# Reshaping a minibinder against a Thorarchaeota rhodanese domain-containing protein

Our target was a rhodanese domain-containing protein from Candidatus Thorarchaeota, or possibly one domain of it.

Target sequence: MVDGSNLAYHLAPSGIPRVRNLIVGYQSLTKAGYRVITVISAALSHNIDQPDVLQGLIDRGQVIKAESGTNDDLTIIRIAQRDNADIVSNDRFLEWRDRYPWLESRLKRYRMTPSGLILSRSLGVQQKR

We began with a 68-residue minibinder built around two helices.

Starting sequence: QNNGRRRITEEELRAIRQALANIARLDSPQRYHAAKHLFKQLRSMAEDGEIDEALFRRFRRELRRILQ

This is the structural model for those sequences.
């Protein structure tokens, strides 16, 4: 599972979250053999640079918009727990680690490179279907 | 330059500096959300050794100025 808000904001030069990051992330992880679901906050759909492109990703089932009115971090954690999924995010979720100790083993950090998204510290771990 | 860890590229550094300038021009609440996410990204990069602590503290100080 991808923390879509974290990825969309990643190093965006405008300060505005970019749908391009979601597309590159999905493509890179799919090519690496992962089953990919991207979760975004409801607020991201209002703040994203290309809302119509984002809606297309939602319509195709690549992106799921989380229910509004909850803490963004907690929403990501709860969906990952429900689906027994790893989380792709550069947020460490430090305030949640005591309540959700499984975060340490399921959190996968990433880097954006010219060739796409790569997972940091994914040493020999396969999180494929 | 390469001590076995990946370092921040000039392109990434330029993107961070540009983001700092542009976030300062955003209206609230977008400015807050953008600054929060950039801080989380910078903290992660510092923890991974992609940027040194001095550079992280400089960027953090700029973000604090934006949010005052």
């Amino acid at each position: 599972m991808v923390d879509g808000s974290n990825l969309a904001y990643h190093l965006a030069p405008s300060g505005i979250p970019r749908v391009r990051n979601l597309i590159v992330g999905y493509q890179s992880l799919t090519k690496a053999g992962y089953r990919v679901i991207t979760v975004i906050s409801a607020a991201l759909s209002h703040n994203i640079d290309q809302p119509d492109v984002l809606q297309g990703l939602i319509d195709r089932g690549q992106v799921i918009k989380a229910e509004s009115g909850t803490n963004d971090d907690l929403t990501i954690i709860r969906i990952a727990q429900r689906d027994n999924a790893d989380i792709v995010s550069n947020d460490r979720f430090l305030e949640w680690r005591d309540r959700y100790p499984w975060l340490e083993s399921r959190l996968k950090r990433y880097r954006m490179t010219p060739s796409g998204l790569i997972l940091s510290r994914s040493l020999g771990v396969q999180q494929k279907r | 330059q390469n001590n076995g860890r990946r370092r921040i590229t000039e392109e990434e550094l330029r993107a961070i500096r540009q983001a700092l300038a542009n976030i300062a021009r955003l209206d609230s609440p977008q400015r807050y959300h953008a600054a929060k996410h950039l801080f989380k990204q910078l903290r992660s990069m510092a923890e991974d050794g992609e940027i040194d602590e001095a550079l992280f503290r400089r960027f953090r100080r700029e973000l604090r100025r934006i949010l005052q």

The site on the target included helical residues S5, N6 and Y9, a loop running from H10 to I16, and a polar patch around N90, D91, R92, R109 and R111. The binder's first helix lay along that loop, while its second stretched from target Y9 to the polar patch.

Every structure and outcome here was computed, so binding was only predicted, never measured. Each mutant was made from the best design so far, the parent sequence, and compared with it.

## 1. R6P/E12Q/H37F

R6P/E12Q/H37F ranked far worse. In the parent sequence, binder R6 had rested against target R111, E12 against target L11, and H37 against target S5 and Y9. The mutant could not be placed reliably, so we had no new contacts to inspect and could not single out a substitution.

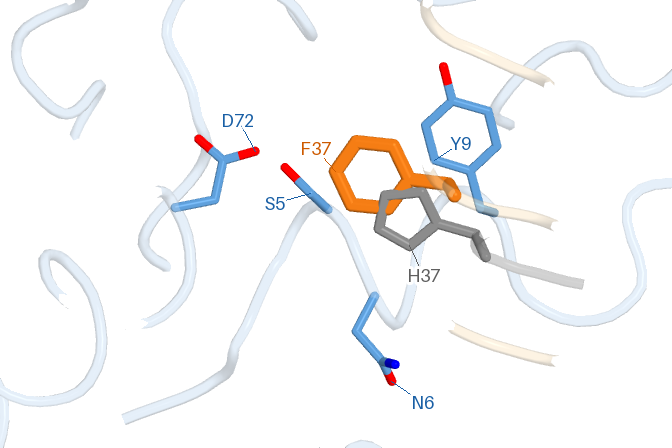
H37F near target S5, N6, Y9 and D72, with the old side chain gray, the new one orange and target residues blue. Throughout, dashed lines are the polar contacts of just the one model drawn; the text counts only contacts that most of the models share.

## 2. I16N/E47V

With I16N/E47V, the modelled interface deteriorated. On the first helix, I16 had packed against target L11, but asparagine found no lasting partner. On the second, valine gave up E47's salt bridge to target R92 and only grazed it. Losing either the hydrophobic contact or the charge pair could have been responsible.

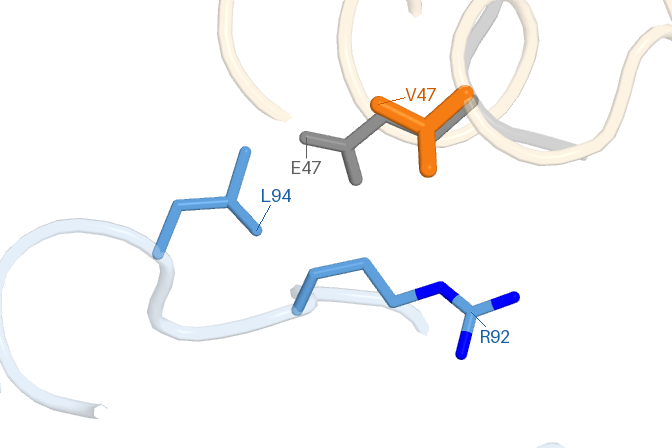
E47V near target R92 and L94, with the old binder laid onto the new pose.

## 3. N22T

N22T alone had a large negative predicted effect. The first-helix asparagine had hydrogen-bonded to the backbone of target P13 and leaned on S14; with threonine, no dependable pose emerged. The shorter, branched side chain probably could not reproduce that bond's geometry.

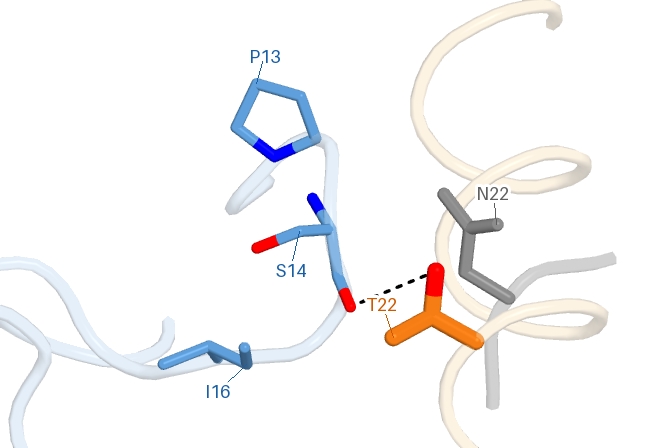
N22T beside target P13, S14 and I16.

## 4. A19W/Q30S

A19W/Q30S ranked far below the parent sequence. Binder A19 had sat against target P13, close enough for a hydrogen bond between the backbones, whereas Q30 only brushed target N47. The mutant's placement was uncertain. Tryptophan may have crowded that close approach, although it was never tested alone.

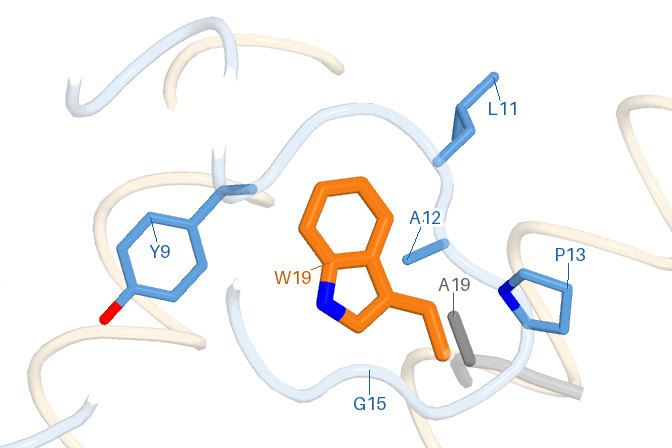
A19W among target Y9, L11, A12, P13 and G15.

## 5. S44A

S44A ranked better and became the parent sequence. Serine and alanine at this second-helix position both made only glancing contact with target N90 and R109, so the contacts did not explain the gain. Alanine's stronger preference for helices may have helped.

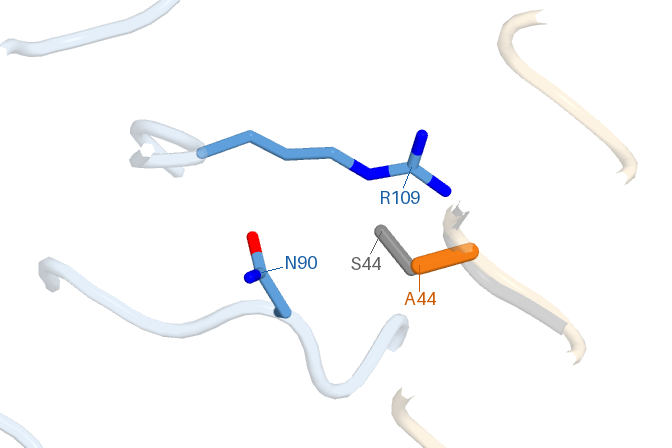
S44A near target N90 and R109.

## 6. A24P/H37Y

The modelled interface improved with A24P/H37Y, and both substitutions were carried forward. Binder position 24 had no persistent target contact before or after. Y37 kept histidine's packing against target S5 and Y9 and added N6, while binder A15 and L26 gained contacts with target L11 and G15. The larger, hydroxyl-bearing ring plausibly suited this partly polar surface, but proline might also have adjusted the end of the first helix.

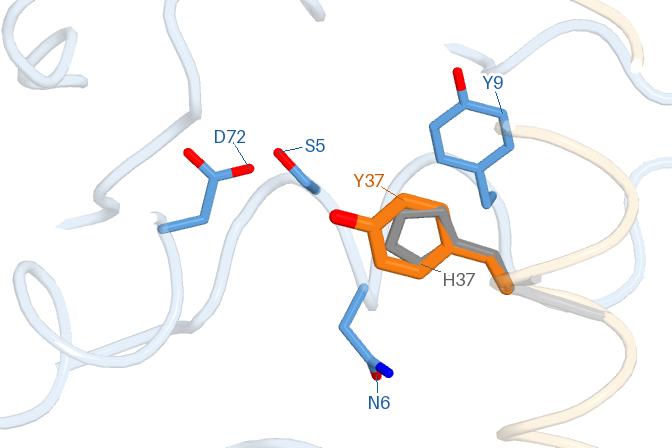
H37Y beside target S5, N6, Y9 and D72.

## 7. K40F/Q41A/E47D

The predicted effect of K40F/Q41A/E47D was positive, and this mutant became the parent sequence. All three substitutions lay on the second helix. F40 still packed against target D91, without lysine's salt bridge. A41 gave up glutamine's hydrogen bonds to target H10 and N90, and the shorter D47 lost the salt bridge to target R92.

In exchange, binder M45 reached target L11, while target R111 gained a backbone hydrogen bond from A44 and a salt bridge from D48. The helix may have settled more favorably, though no single substitution could be credited.

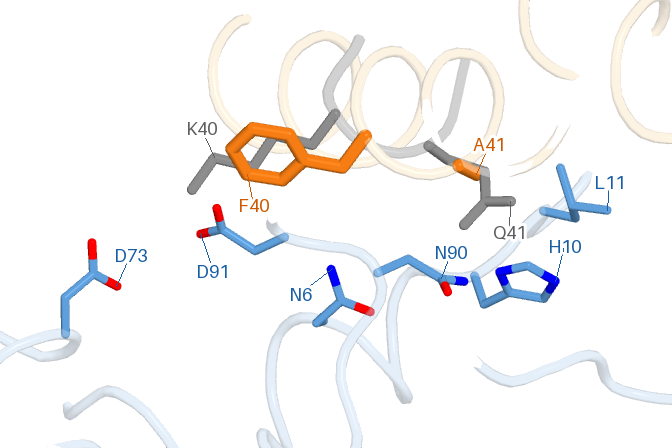
K40F/Q41A near target N6, H10, L11, D73, N90 and D91.

## 8. Q1N/R6M/Q18M

Q1N/R6M/Q18M ranked about level with the parent sequence. The binder's first residue stayed off the target, and M18 lay against target P13 as glutamine had. M6, in the opening loop, left target R111, removing a pairing of like charges. However, binder A44 and D48 also lost their bonds to R111, perhaps offsetting any relief.

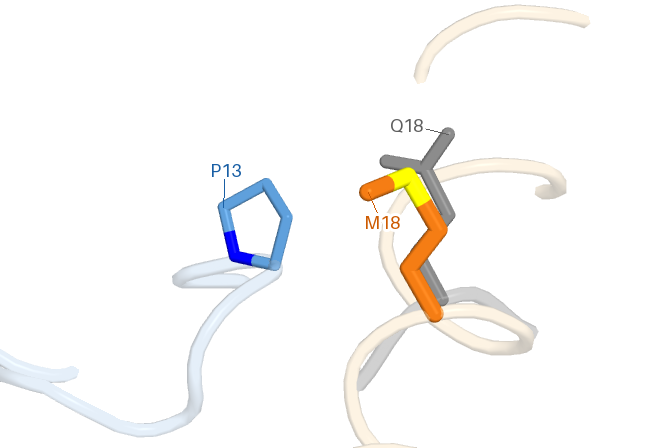
Q18M beside target P13.

## 9. R43Q

R43Q left the modelled interface about as good as before. On the second helix, R43 had packed against target R92 despite their shared positive charge. Glutamine kept the packing without the charge, while binder E50 lost its packing on target R111. Any repulsion apparently cost little.

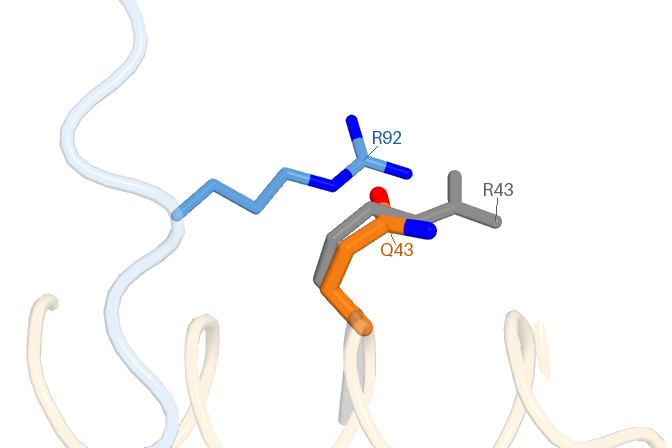
R43Q beside target R92.

## 10. R6M/R43Q

The predicted effect of R6M/R43Q was neutral. This time M6 packed against target R111 and I118 and made a backbone hydrogen bond to R111, while Q43 stayed on target R92. Binder R7 and E12 gained bonds to R111 as A44 and D48 lost theirs, suggesting an even exchange of partners.

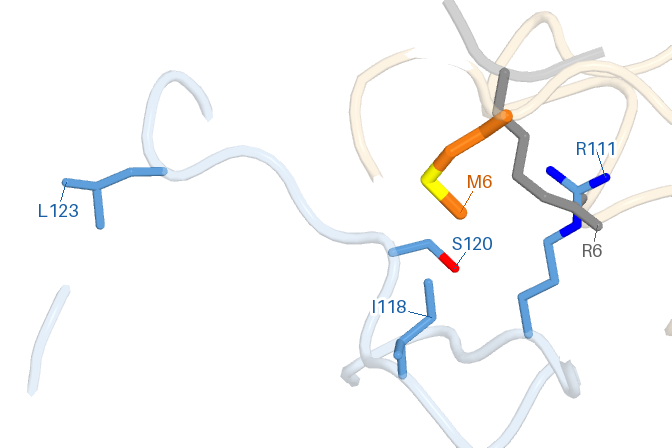
R6M near target R111, I118, S120 and L123.

## 11. Q1N/M45L

Q1N/M45L ranked much like the parent sequence. Binder position 1 again had no steady contact. On the second helix, the shorter leucine lost methionine's contact with target L11 and only skimmed R111. Binder A41 now packed against L11, which may have compensated.

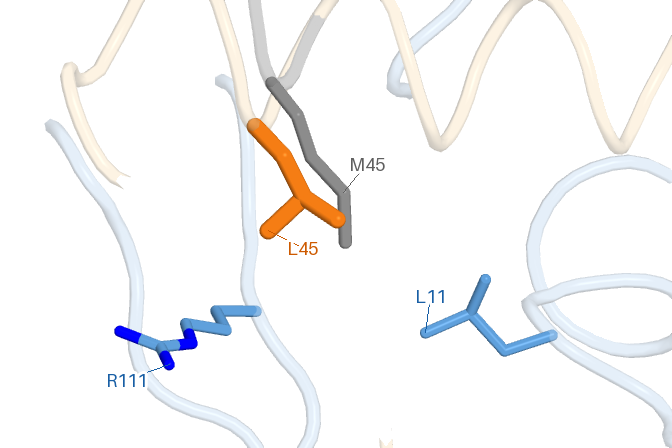
M45L near target L11 and R111.

## 12. E12Q/A34S/D48L

With E12Q/A34S/D48L, the modelled interface held its ground. Q12 stayed on target L11 and added a hydrogen bond to the backbone of M112. S34 traded packing on target Y9 for a hydrogen bond to the backbone of G15. L48 replaced salt bridges to target R109 and R111 with packing on R111 and S120, while binder D47 took over the pairing with R109. The neighboring acid may have covered for the lost one.

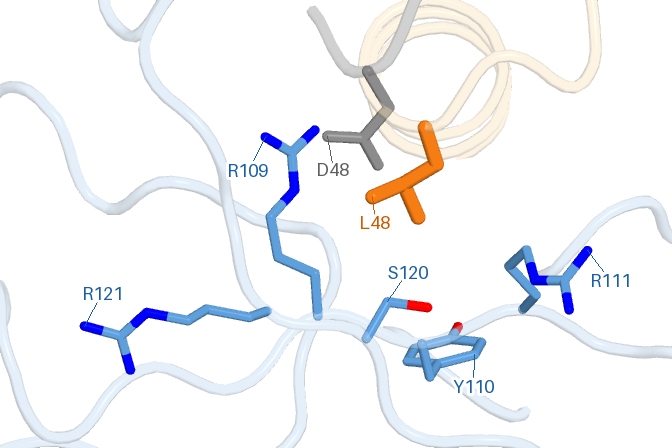
D48L near target R109, Y110, R111, S120 and R121.

## 13. N22Q/F40I/D47R

N22Q/F40I/D47R ranked worse. The longer Q22 still touched target S14 but lost the hydrogen bond to the P13 backbone. I40 packed against target N90 as well as D91, and R47 brought a positive charge close to target R109. The missing bond and the repulsion were both plausible causes, and the loss of the aromatic ring could not be excluded.

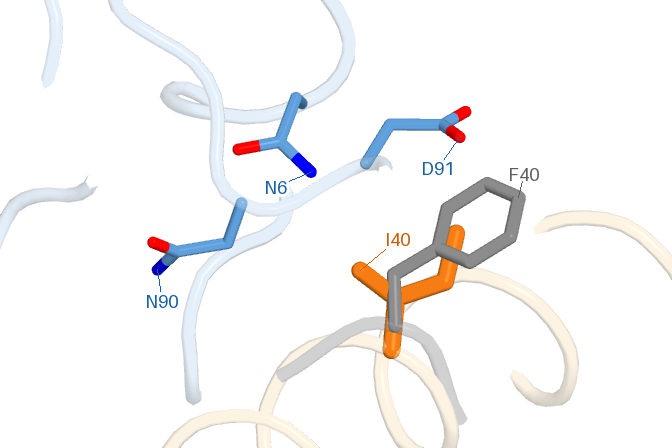
F40I near target N6, N90 and D91.

## 14. E12R/Y37Q/M45F

The modelled interface deteriorated sharply with E12R/Y37Q/M45F. Binder E12 and M45 had both touched target L11, and Y37 had covered target S5, N6 and Y9. No trustworthy pose remained. Removing the tyrosine ring, reversing a charge near target R111, or adding bulk beside L11 could each have contributed.

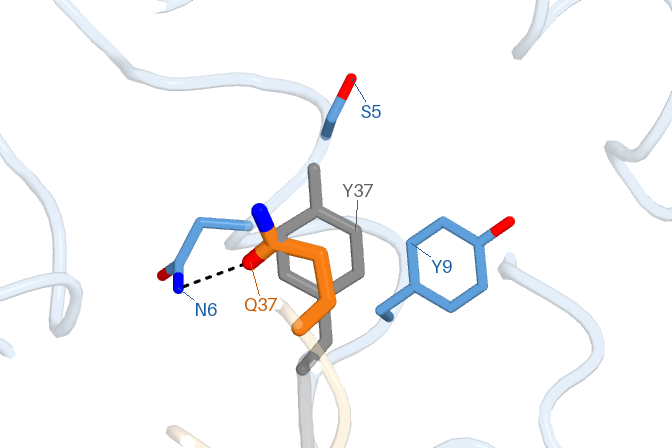
Y37Q beside target S5, N6 and Y9.

## 15. Q1N

Q1N on its own had essentially no predicted effect. Neither amide held a contact with the target, as one might expect at a loose end of the binder.

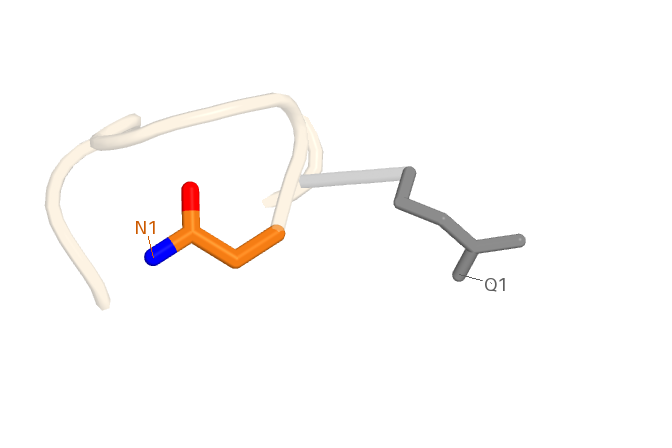
Q1N, with the old binder laid onto the new pose and no target residue close enough to draw.

## 16. R6M/Q18M

R6M/Q18M ranked neither better nor worse. M6 drifted from target R111, and M18 preserved the contact with target P13. Binder E12 formed a salt bridge with R111 as A44 and D48 released it, again suggesting that this arginine could change partners at little cost.

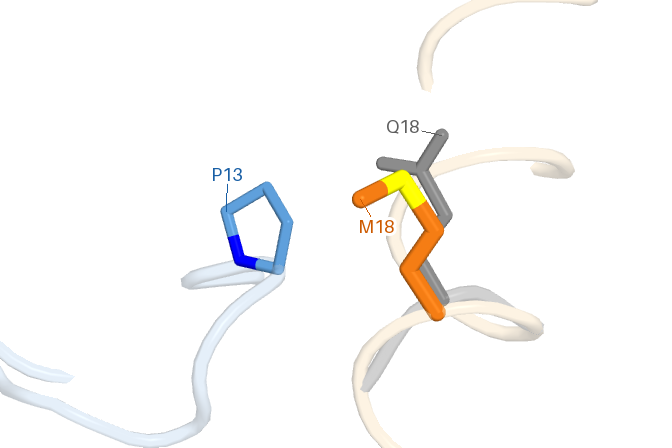
Q18M next to target P13.

## 17. R6M/H33T

For R6M/H33T, the predicted effect was negligible. M6 had no stable partner, and target R111 once more turned to binder R7 and E12. On the second helix, threonine packed against target Y9 just as histidine had, so that contact did not appear to need a ring.

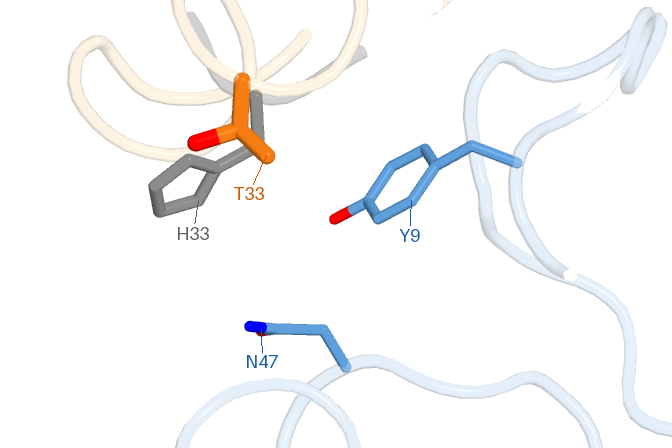
H33T near target Y9 and N47.

## 18. Q18M

Q18M alone ranked on a par with the parent sequence. Both side chains lay against target P13 from the first helix. The contact probably relied on the carbon chain they share more than on the chemistry at its tip.

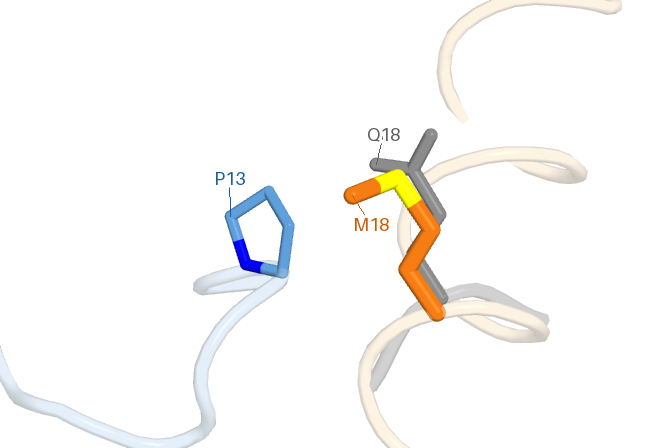
Q18M alongside target P13.

## What the predictions favor on this target

The best design was mutant 7, carrying A24P/H37Y/K40F/Q41A/S44A/E47D. It ranked far better than the starting sequence, and its interface was predicted with confidence.

Final sequence: QNNGRRRITEEELRAIRQALANIPRLDSPQRYHAAKYLFFALRAMADDGEIDEALFRRFRRELRRILQ

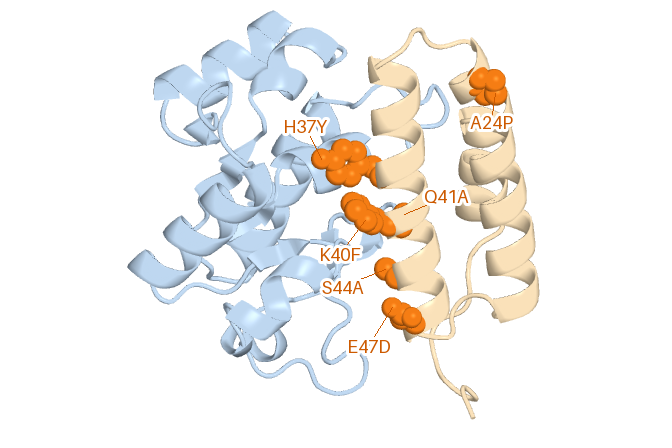
The final complex, with the target pale blue, the binder pale orange and side chains that differ from the start as orange spheres.

Along the target's L11 to G15 loop, the predictions favored a close fit from the first helix. The clearest preference was asparagine at binder position 22, bonding to the backbone of target P13; neither replacement with a different reach appeared in a mutant that held its rank. A small residue at 19 and a hydrophobic one at 16 also looked worth keeping, although both were changed only in combinations.

On the second helix, the predictions favored alanine at 44, the only gain traced to a single substitution. They also favored tyrosine at 37 against target S5, N6 and Y9, and F40, A41 and D47 as a group, with the credit shared in each case. Acidic residues suited the region of target R109 and R111, though individual salt bridges could be exchanged. Binder positions 1, 18 and 43 tolerated the substitutions tried, as did methionine at 6.

Above all, the predictions argued against replacing binder N22. More tentatively, they argued against bulk at 19, a polar residue at 16, losing the tyrosine at 37, and added positive charge facing the target's arginines.